Biochemist: The target is a putative carboxymethylenebutenolidase from Synechocystis sp., and the site spans helices and neighboring loops.

Its sequence is: MTVDIKTTLVTIPNQNLQIAGYLAEPVAVGQYPVVIVIQEIFGVNSHIRDVTERVAKEGYVAIAPAIYQRQAPGFEEGYTPEGIEAGRKLKDQTSSAEILSDLEATIAYAQTLPNVKPEEVGLIGFCFGGWIVYLGASLPTVKATASFYGAGIPHWAPGTAEPPITYTDKIQGTLYAFFGLEDTSIPMADTEQIEQALTKYQVNHKIFRYPGADHGFFCDQRASYNAEAAADAWQKVKQLFQTELK

The starting antibody Fv is: VH: QVQLVQSGAEVKKPGSSVKVSCKASGGTFSSYAISWVRQAPGQGLEWMGGIIPIFGTANYAQKFQGRVTITADKSTSTAYMELSSLRSEDTAVYYCARDKYDIWSGYRGMDVWGQGTTVTVSS VL: QSVLTQPPSASGTPGQRVTISCSGSSSNIGSDTVNWYQQLPGTAPKLLIYSNNQRPSGVPDRFSGSKSGTSASLAISGLQSEDEADYYCAAWDDSLSGPVFGGGIKLTVL

Predicted starting complex, target first:
């Protein structure tokens, strides 16, 4: 059952940085868990704003921070070859330490809001955001993480940082990972490495693999949209957050 | 296993137009870009433009803007390139190619090419 | 005038290592990855190297690519007579919002 929401453009302070954020929250008086929604390579675009609103309609305070605030304030792109190239370059210029610091700042900001339950934090992210939320799941306050088609989790980090898989032993919450079997950016072996790491360190987890689904299958604004996989994955996300964010 | 098969050679008069087809088989047509590249006799490769078939979105090299139209028909898995106001210097082999944009690792280039279509513009 | 600059020709003898160069700018090679294409006489181009140094399935490991700054190189070790072809570098160009090619280099095996 969905609820009425309101949306606000906010500023999330992190030391000297002012991070732009898109906030969606229930209008009804109450205390709600917070869910941080993490962008693809394209910035906080119309798709990410739609997901932020969908999460809020399920009874959460949802906030999407601008991951590229240092590299390109206000960056927002659509799903074109030009947008892919611009977004990919910004991804490669990020820093894992800065991303973790910005996630912590976003959590701290959300906890100043009067309608937020303290210490009830969820993450959801897509593509680059799937990579980011896997890394962010290592933060001790994170109770639930939905990582969608996170490429490079076993192998890649910007600069000389360690890939997110090396942080798996620090994950205390529950993690759901969602992959398309046709996704050429994420070989089956990568999804198996992720599953093995989660099992090894006894992280409560589930891995969902969708036949016929490609990278970006959740976004109904992309060529790769797969309605059946997207609908199933969304039901799993709702179950995860209902179970783990109280 | 993806194959791109192009329409046959054409002889055209200056001032006319030509429409070259590129039919894809052996893979998913709508999920990748199709680019058009030409090569004049004894010359190098020149990108003309491309299209992402599922969205119908086309982009064009500035040199050809206004003269080239690139389209796709998803129901037949066929892309088209139409070049208008033909001149003798448009005499070339015209290739279509599957053009890969890997969102994660970057531009991956044209990994499958059609056989080429010779267009001769003569008076 | 091609956007990327290549010498017009190169030559080598069988078994030799040859290096083919490509020069661009900060808007292409300097900010993006380089692809290489081989074109045998009378045939369509074939992708030889992508993402600076990656080989598609079926391309021998004697072909290797590298990039430094705004320049790129293709190296062919153990040169063979069938390597006689035209070679093109290519890259995405940010200012032109699309791929650009070098002028091509004719490699002759003597």
């Amino acid at each position: 059952m969905t609820v009425d929401i309101k949306t606000t453009l906010v500023t999330i302070p992190n030391q000297n940085l002012q991070i732009a954020g898109y906030l969606a929250e229930p209008v009804a008086v109450g205390q709600y868990p917070v869910v941080i929604v993490i962008q693809e390579i394209f910035g906080v675009n119309s798709h990410i704003r739609d997901v932020t609103e969908r999460v809020a309609k399920e009874g959460y305070v949802a906030i999407a921070p601008a991951i590229y605030q240092r590299q390109a304030p206000g960056f927002e792109e659509g799903y074109t070859p030009e947008g892919i190239e611009a977004g990919r370059k910004l991804k490669d210029q990020t820093s894992s330490a800065e991303i973790l610091s910005d996630l912590e700042a976003t959590i701290a900001y959300a906890q100043t809001l009067p309608n937020v339950k303290p210490e009830e934090v969820g993450l959801i992210g897509f593509c680059f955001g799937g990579w980011i939320v896997y890394l962010g799941a290592s933060l001790p306050t994170v109770k639930a993480t939905a990582s969608f088609y996170g490429a490079g989790i076993p192998h890649w980090a910007p600069g000389t940082a360690e890939p997110p898989i090396t942080y798996t032993d620090k994950i205390q919450g529950t993690l759901y990972a969602f992959f398309g079997l046709e996704d050429t950016s994420i070989p089956m072996a990568d999804t198996e490495q992720i599953e093995q790491a989660l099992t090894k360190y006894q992280v409560n987890h589930k891995i969902f693999r969708y036949p016929g689904a490609d990278h970006g299958f959740f976004c109904d604004q992309r060529a790769s949209y797969n309605a059946e996989a997207a609908a199933d994955a969304w039901q799993k996300v709702k179950q995860l957050f209902q179970t783990e964010l109280k | 296993q993806v194959q791109l098969v192009q329409s046959g050679a054409e002889v055209k008069k200056p001032g006319s137009s030509v429409k070259v087809s590129c039919k894809a088989s052996g893979g998913t047509f709508s999920s990748y870009a199709i680019s058009w590249v030409r090569q004049a006799p004894g010359q190098g490769l020149e990108w003309m433009g491309g299209i992402i078939p599922i969205f119908g979105t086309a982009n064009y090299a500035q040199k050809f803007q206004g003269r080239v139209t690139i389209t796709a028909d998803k129901s037949t898995s066929t892309a088209y390139m139409e070049l208008s106001s033909l001149r003798s210097e448009d005499t070339a082999v015209y290739y279509c190619a599957r053009d890969k944009y890997d969102i994660w690792s970057g531009y991956r280039g044209m990994d499958v090419w059609g056989q080429g279509t010779t267009v001769t513009v003569s008076s | 005038q091609s956007v990327l600059t290549q010498p017009p020709s190169a030559s080598g003898t069988p078994g030799q290592r040859v290096t083919i160069s490509c020069s661009g700018s900060s808007s292409n090679i300097g900010s993006d990855t380089v692809n290489w294409y081989q074109q045998l006489p009378g045939t369509a181009p074939k992708l030889l190297i992508y993402s600076n140094n990656q080989r598609p399935s079926g391309v021998p490991d004697r072909f290797s690519g590298s990039k430094s700054g705004t320049s790129a190189s293709l190296a062919i070790s153990g040169l063979q007579s069938e390597d006689e072809a035209d070679y093109y570098c290519a890259a995405w160009d940010d200012s032109l919002s699309g791929p650009v090619f070098g002028g091509g280099i004719k490699l002759t095996v003597l």

How do they meet?

Structural biologist: The structures are computed, so every binding effect is a prediction rather than a measurement. HC and LC mark the antibody's heavy and light chains, each numbered sequentially. In CDR-H3, HC I103 rests against target I41, F42, C127 and H215, while HC W104 nestles among target residues including F128, W131 and W156. LC D32 and D94 form salt bridges with target R88 and K89, respectively.

Biochemist: How does HC F55W+I103F stack up against the starting design on binding?

Structural biologist: Far behind it, by prediction. HC F55 in CDR-H2 has no stable contact beforehand, whereas HC I103 is well surrounded. The variant cannot be placed reliably, so crowding by the larger rings is only a guess.

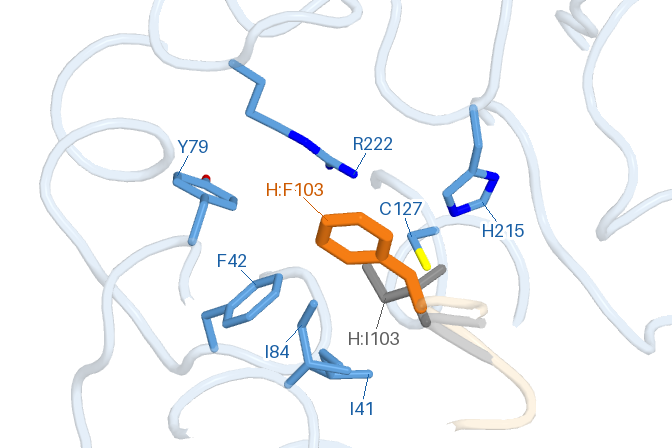
HC I103F is shown with the old side chain gray, the new one orange, and target residues including F42 and H215 blue. Only one of the repeated predictions is pictured each time, with dashes for its possible hydrogen bonds; some don't hold up in repeat predictions, and the text doesn't count them.

Biochemist: Could HC I103F+S105T weaken the interaction?

Structural biologist: Unlikely; predicted binding stays similar. HC F103 keeps target H215 but trades I41, F42 and C127 for I84. HC 105 only grazes target R88 as either serine or threonine.

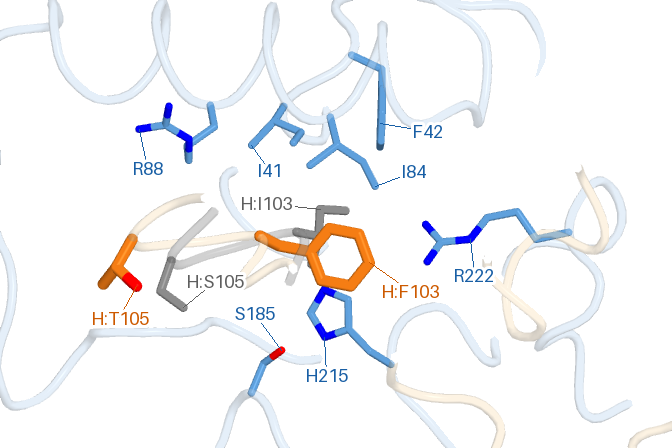
HC I103F+S105T appears with target I84, R88 and H215.

Biochemist: Should HC I103F+S105E be avoided?

Structural biologist: Not necessarily; it is predicted to be neutral. HC F103 makes the same trade, and HC E105 merely brushes target R88 despite their opposite charges. HC D102 loses its hydrogen bond to target S185. The start remains the running best.

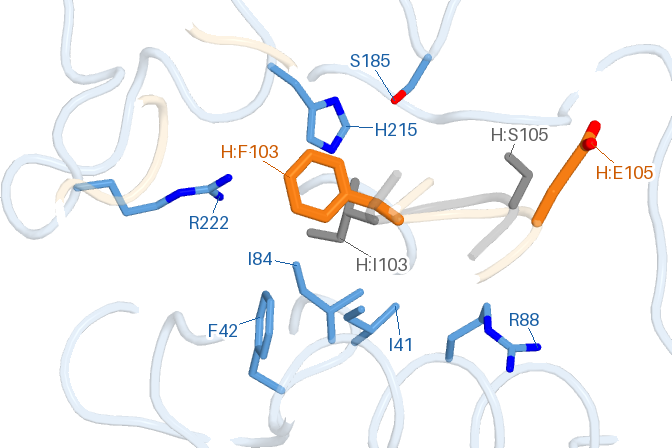
HC I103F+S105E appears with target I84, R88 and S185.

Biochemist: How does HC S31N+A33T+R108S with LC S51D compare?

Structural biologist: It is predicted to bind better and becomes the running best. In CDR-H1, previously unengaged HC 31 now hydrogen-bonds to the target E182 backbone and touches T184. The other mutated positions make no lasting contact, though elsewhere HC F55 gains target Y79. No single mutation can take the credit.

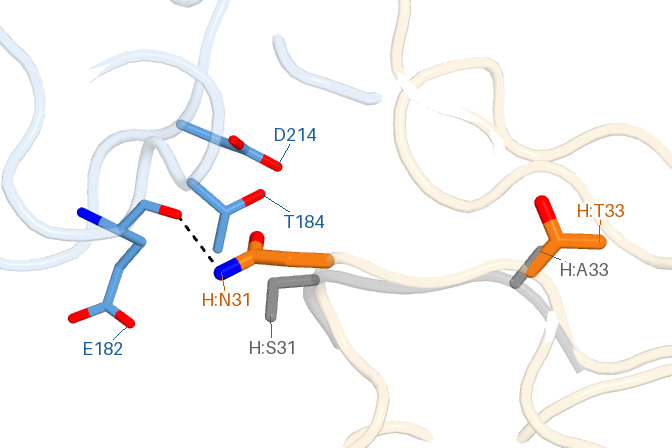
HC S31N+A33T appears with target E182, T184 and D214, the old binder overlaid on the new pose.

Biochemist: Could HC N31S+K100S weaken binding?

Structural biologist: Probably not; it is expected to stay similar. Serine, also small and polar, preserves the HC 31 contacts and adds a hydrogen bond to target D214. HC 100 is unengaged either way.

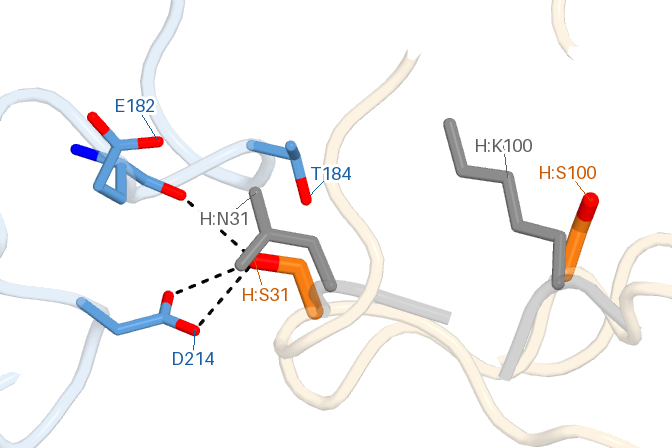
HC N31S+K100S appears with target E182, T184 and D214.

Biochemist: Should HC N31S with LC P99V be avoided?

Structural biologist: As a pair, yes; predicted binding drops. This time HC S31 loses the bond to target E182 and only skims T184 and D214. LC 99, in CDR-L3, has no stable contact before or after, so any effect it has is presumably indirect.

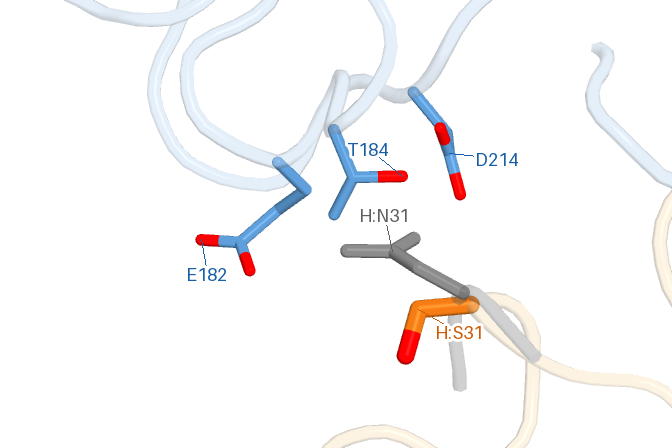
HC N31S appears with target E182, T184 and D214.

Biochemist: Where does HC F55M+Y101F+W104M+G106D stand against the running best?

Structural biologist: Behind it in predicted binding. The pose shifts: HC M55 adds target F42, R222 and A223, HC F101 adds target R88, and HC D106 loses glycine's faint touch there. HC M104 gives up target C127, F128, G152 and the backbone hydrogen bond to K91. Flexible methionine may fill that pocket less well than a broad indole, though the mutation isn't isolated.

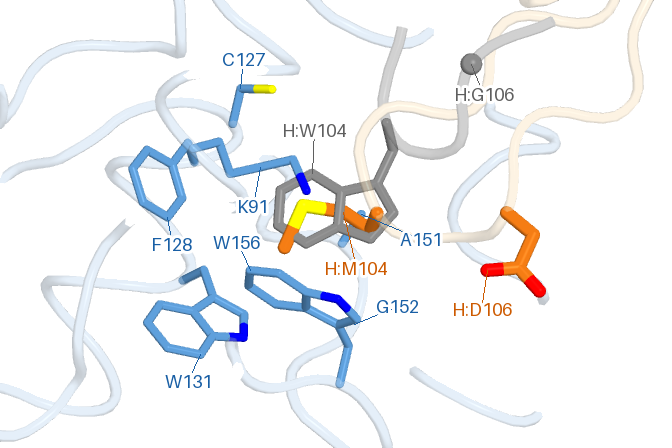
HC W104M+G106D appears with target K91, F128, W131 and W156.

Biochemist: Could HC N31S+T33Y with LC P99V weaken the interaction?

Structural biologist: Unlikely; the prediction is roughly level. HC S31 just brushes target T184, but HC Y33 reaches target P81, which threonine does not. Adding tyrosine offsets the earlier pair's deficit, plausibly because aromatic rings sit well against proline.

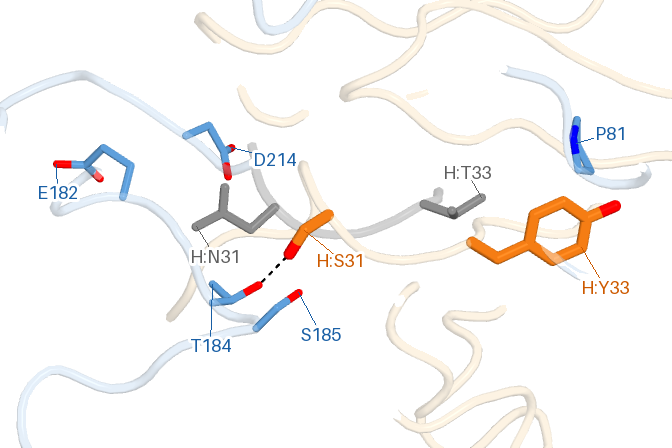
HC N31S+T33Y appears with target P81 and T184.

Biochemist: Should HC I54H+F55W+W104Y with LC W92N be avoided?

Structural biologist: Yes, predicted binding falls sharply. Beforehand, HC I54 skims target R222 through S224, HC F55 meets target Y79 and I84, HC W104 fills its pocket, and LC W92 lies against target E85. Afterward there is no trustworthy pose to interpret. Both variants carrying HC F55W fare this way, which makes it a suspect.

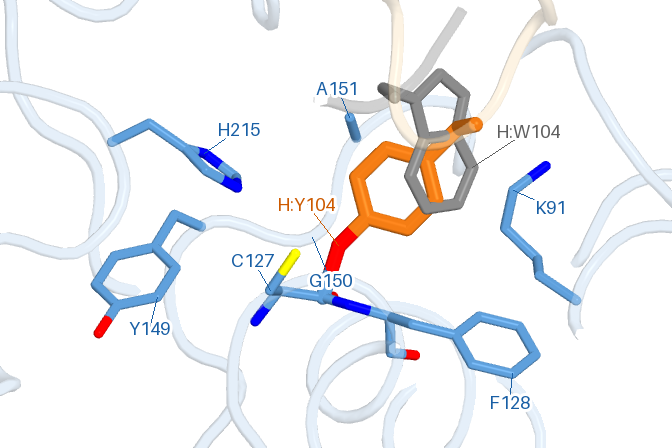
HC W104Y appears with target K91, C127 and F128.

Biochemist: How does HC N31S+T33Y+S35N with LC P99V stack up?

Structural biologist: Ahead in predicted binding, making it the new running best. The pose shifts, with HC S31 hydrogen-bonding to target T184, HC S30 to target D214, and HC Y33 resting on target P81. HC I103 leaves target I41 and F42. Only HC S35N separates this from the level variant with HC Y33. Neither residue at HC 35 holds a target contact, so asparagine may help by positioning the loops.

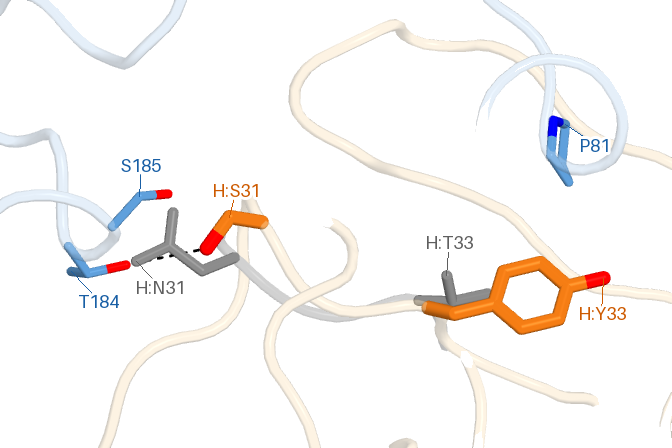
HC N31S+T33Y appears with target P81, T184 and S185, the old binder overlaid on the new pose.

Biochemist: Could HC N35S with LC V99P weaken binding?

Structural biologist: Yes, slightly, in the prediction. Neither position engages the target before or after, yet HC Y107 loses target P81 and I84. That fits an indirect, supporting role.

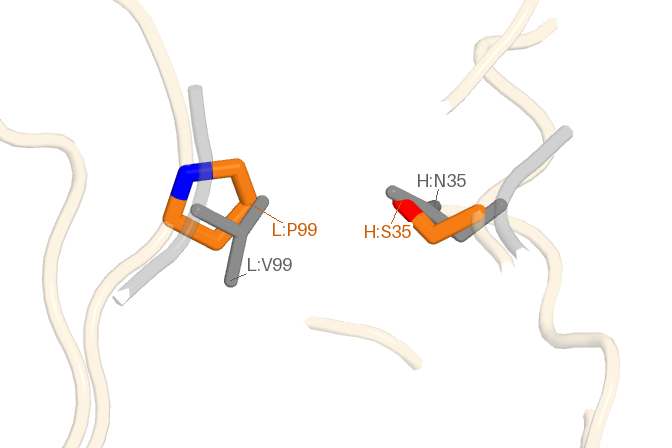
HC N35S and LC V99P are shown with no target residue near enough to draw.

Biochemist: Should HC I103F with LC V99L be avoided?

Structural biologist: Yes, modeled binding drops. HC 103 moves from target I84 to I41, F42, C127 and H215, but HC T28, S30 and S31 lose their contacts with target T184 and D214. Gains around the ring may come at CDR-H1's expense.

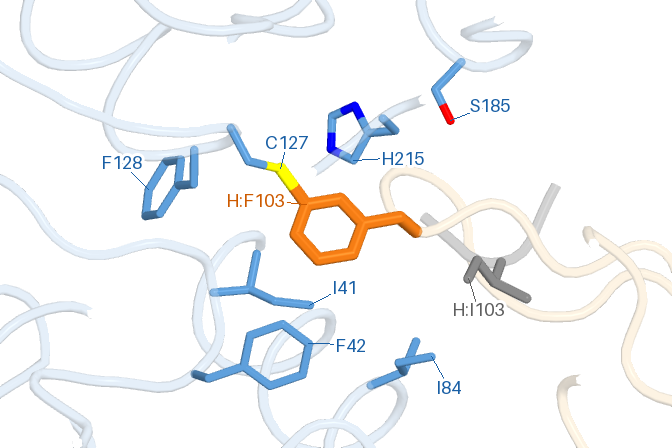
HC I103F appears with target I41, F42, C127 and H215.

Biochemist: How does HC N35S+Y101W+I103F compare with the running best?

Structural biologist: It is predicted to fall behind. Unlike the unengaged tyrosine, HC W101 meets target P81 and I84 and hydrogen-bonds to E85. HC F103 adds target C127, S185 and H215. These gains don't explain the decline; losing HC N35 may contribute.

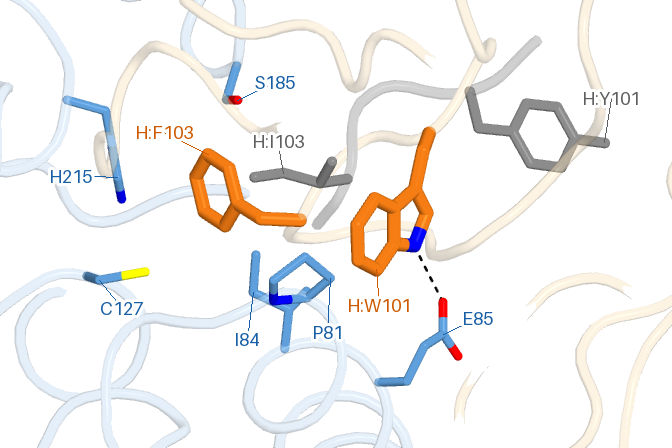
HC Y101W+I103F appears with target P81, I84, E85 and H215.

Biochemist: Could HC Y101S+I103F weaken the interaction?

Structural biologist: Unlikely; it is predicted to strengthen it, and both mutations are kept. HC F103 retains target I84 and adds C127 and H215, while HC W104 regains target K91 and F128. HC 101 has no lasting contact either way. A smaller residue there may give the loop room to seat both rings, but serine is never tested alone.

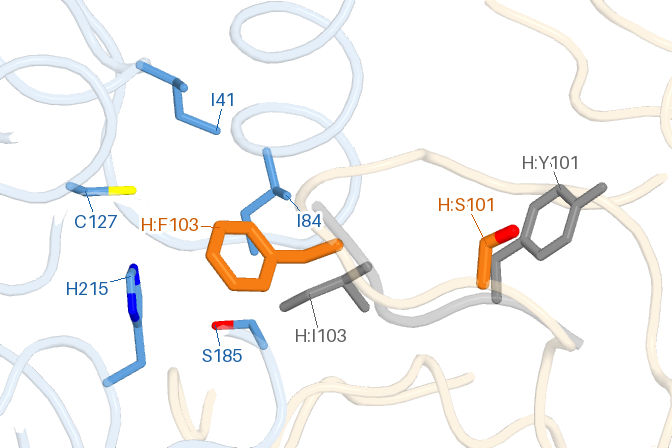
HC Y101S+I103F appears with target I84, C127 and H215.

Biochemist: Which design is best overall?

Structural biologist: That last variant, predicted to bind far better than the start. It carries HC A33Y+S35N+Y101S+I103F+R108S and LC S51D+P99V.

Its sequence is: VH: QVQLVQSGAEVKKPGSSVKVSCKASGGTFSSYYINWVRQAPGQGLEWMGGIIPIFGTANYAQKFQGRVTITADKSTSTAYMELSSLRSEDTAVYYCARDKSDFWSGYSGMDVWGQGTTVTVSS VL: QSVLTQPPSASGTPGQRVTISCSGSSSNIGSDTVNWYQQLPGTAPKLLIYDNNQRPSGVPDRFSGSKSGTSASLAISGLQSEDEADYYCAAWDDSLSGVVFGGGIKLTVL

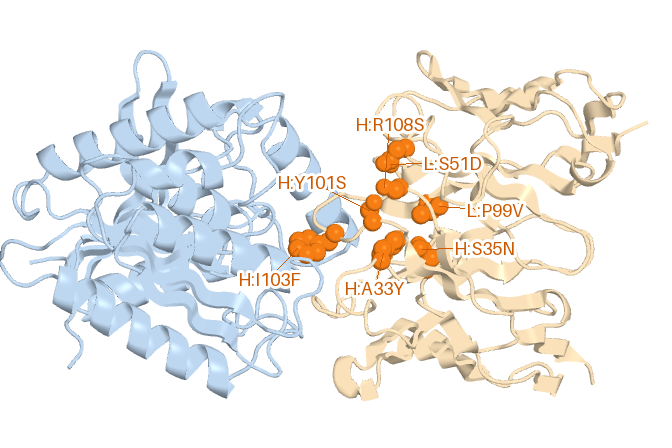
The final complex shows the target in pale blue, the binder in pale orange, and side chains differing from the start as orange spheres.

Biochemist: What does this target want from a binder?

Structural biologist: The predictions favor an aromatic core: HC W104 against target K91, F128 and W156, HC F55 against target F42 and Y79, and HC Y33 on target P81. HC 103 suits a hydrophobic residue, with phenylalanine coming out ahead only alongside HC S101.

Around that core, they favor small polar residues at HC 30 and 31 to bond with target D214 and T184, and asparagine at HC 35 for apparent support. Acidic LC D32 and D94 pair with target K89, and LC W92 covers target P81, E82 and E85, though none is tested individually.

The predictions argue against combinations that put tryptophan at HC 55 or 101 or replace HC W104, and against assuming that extra contacts mean tighter predicted binding.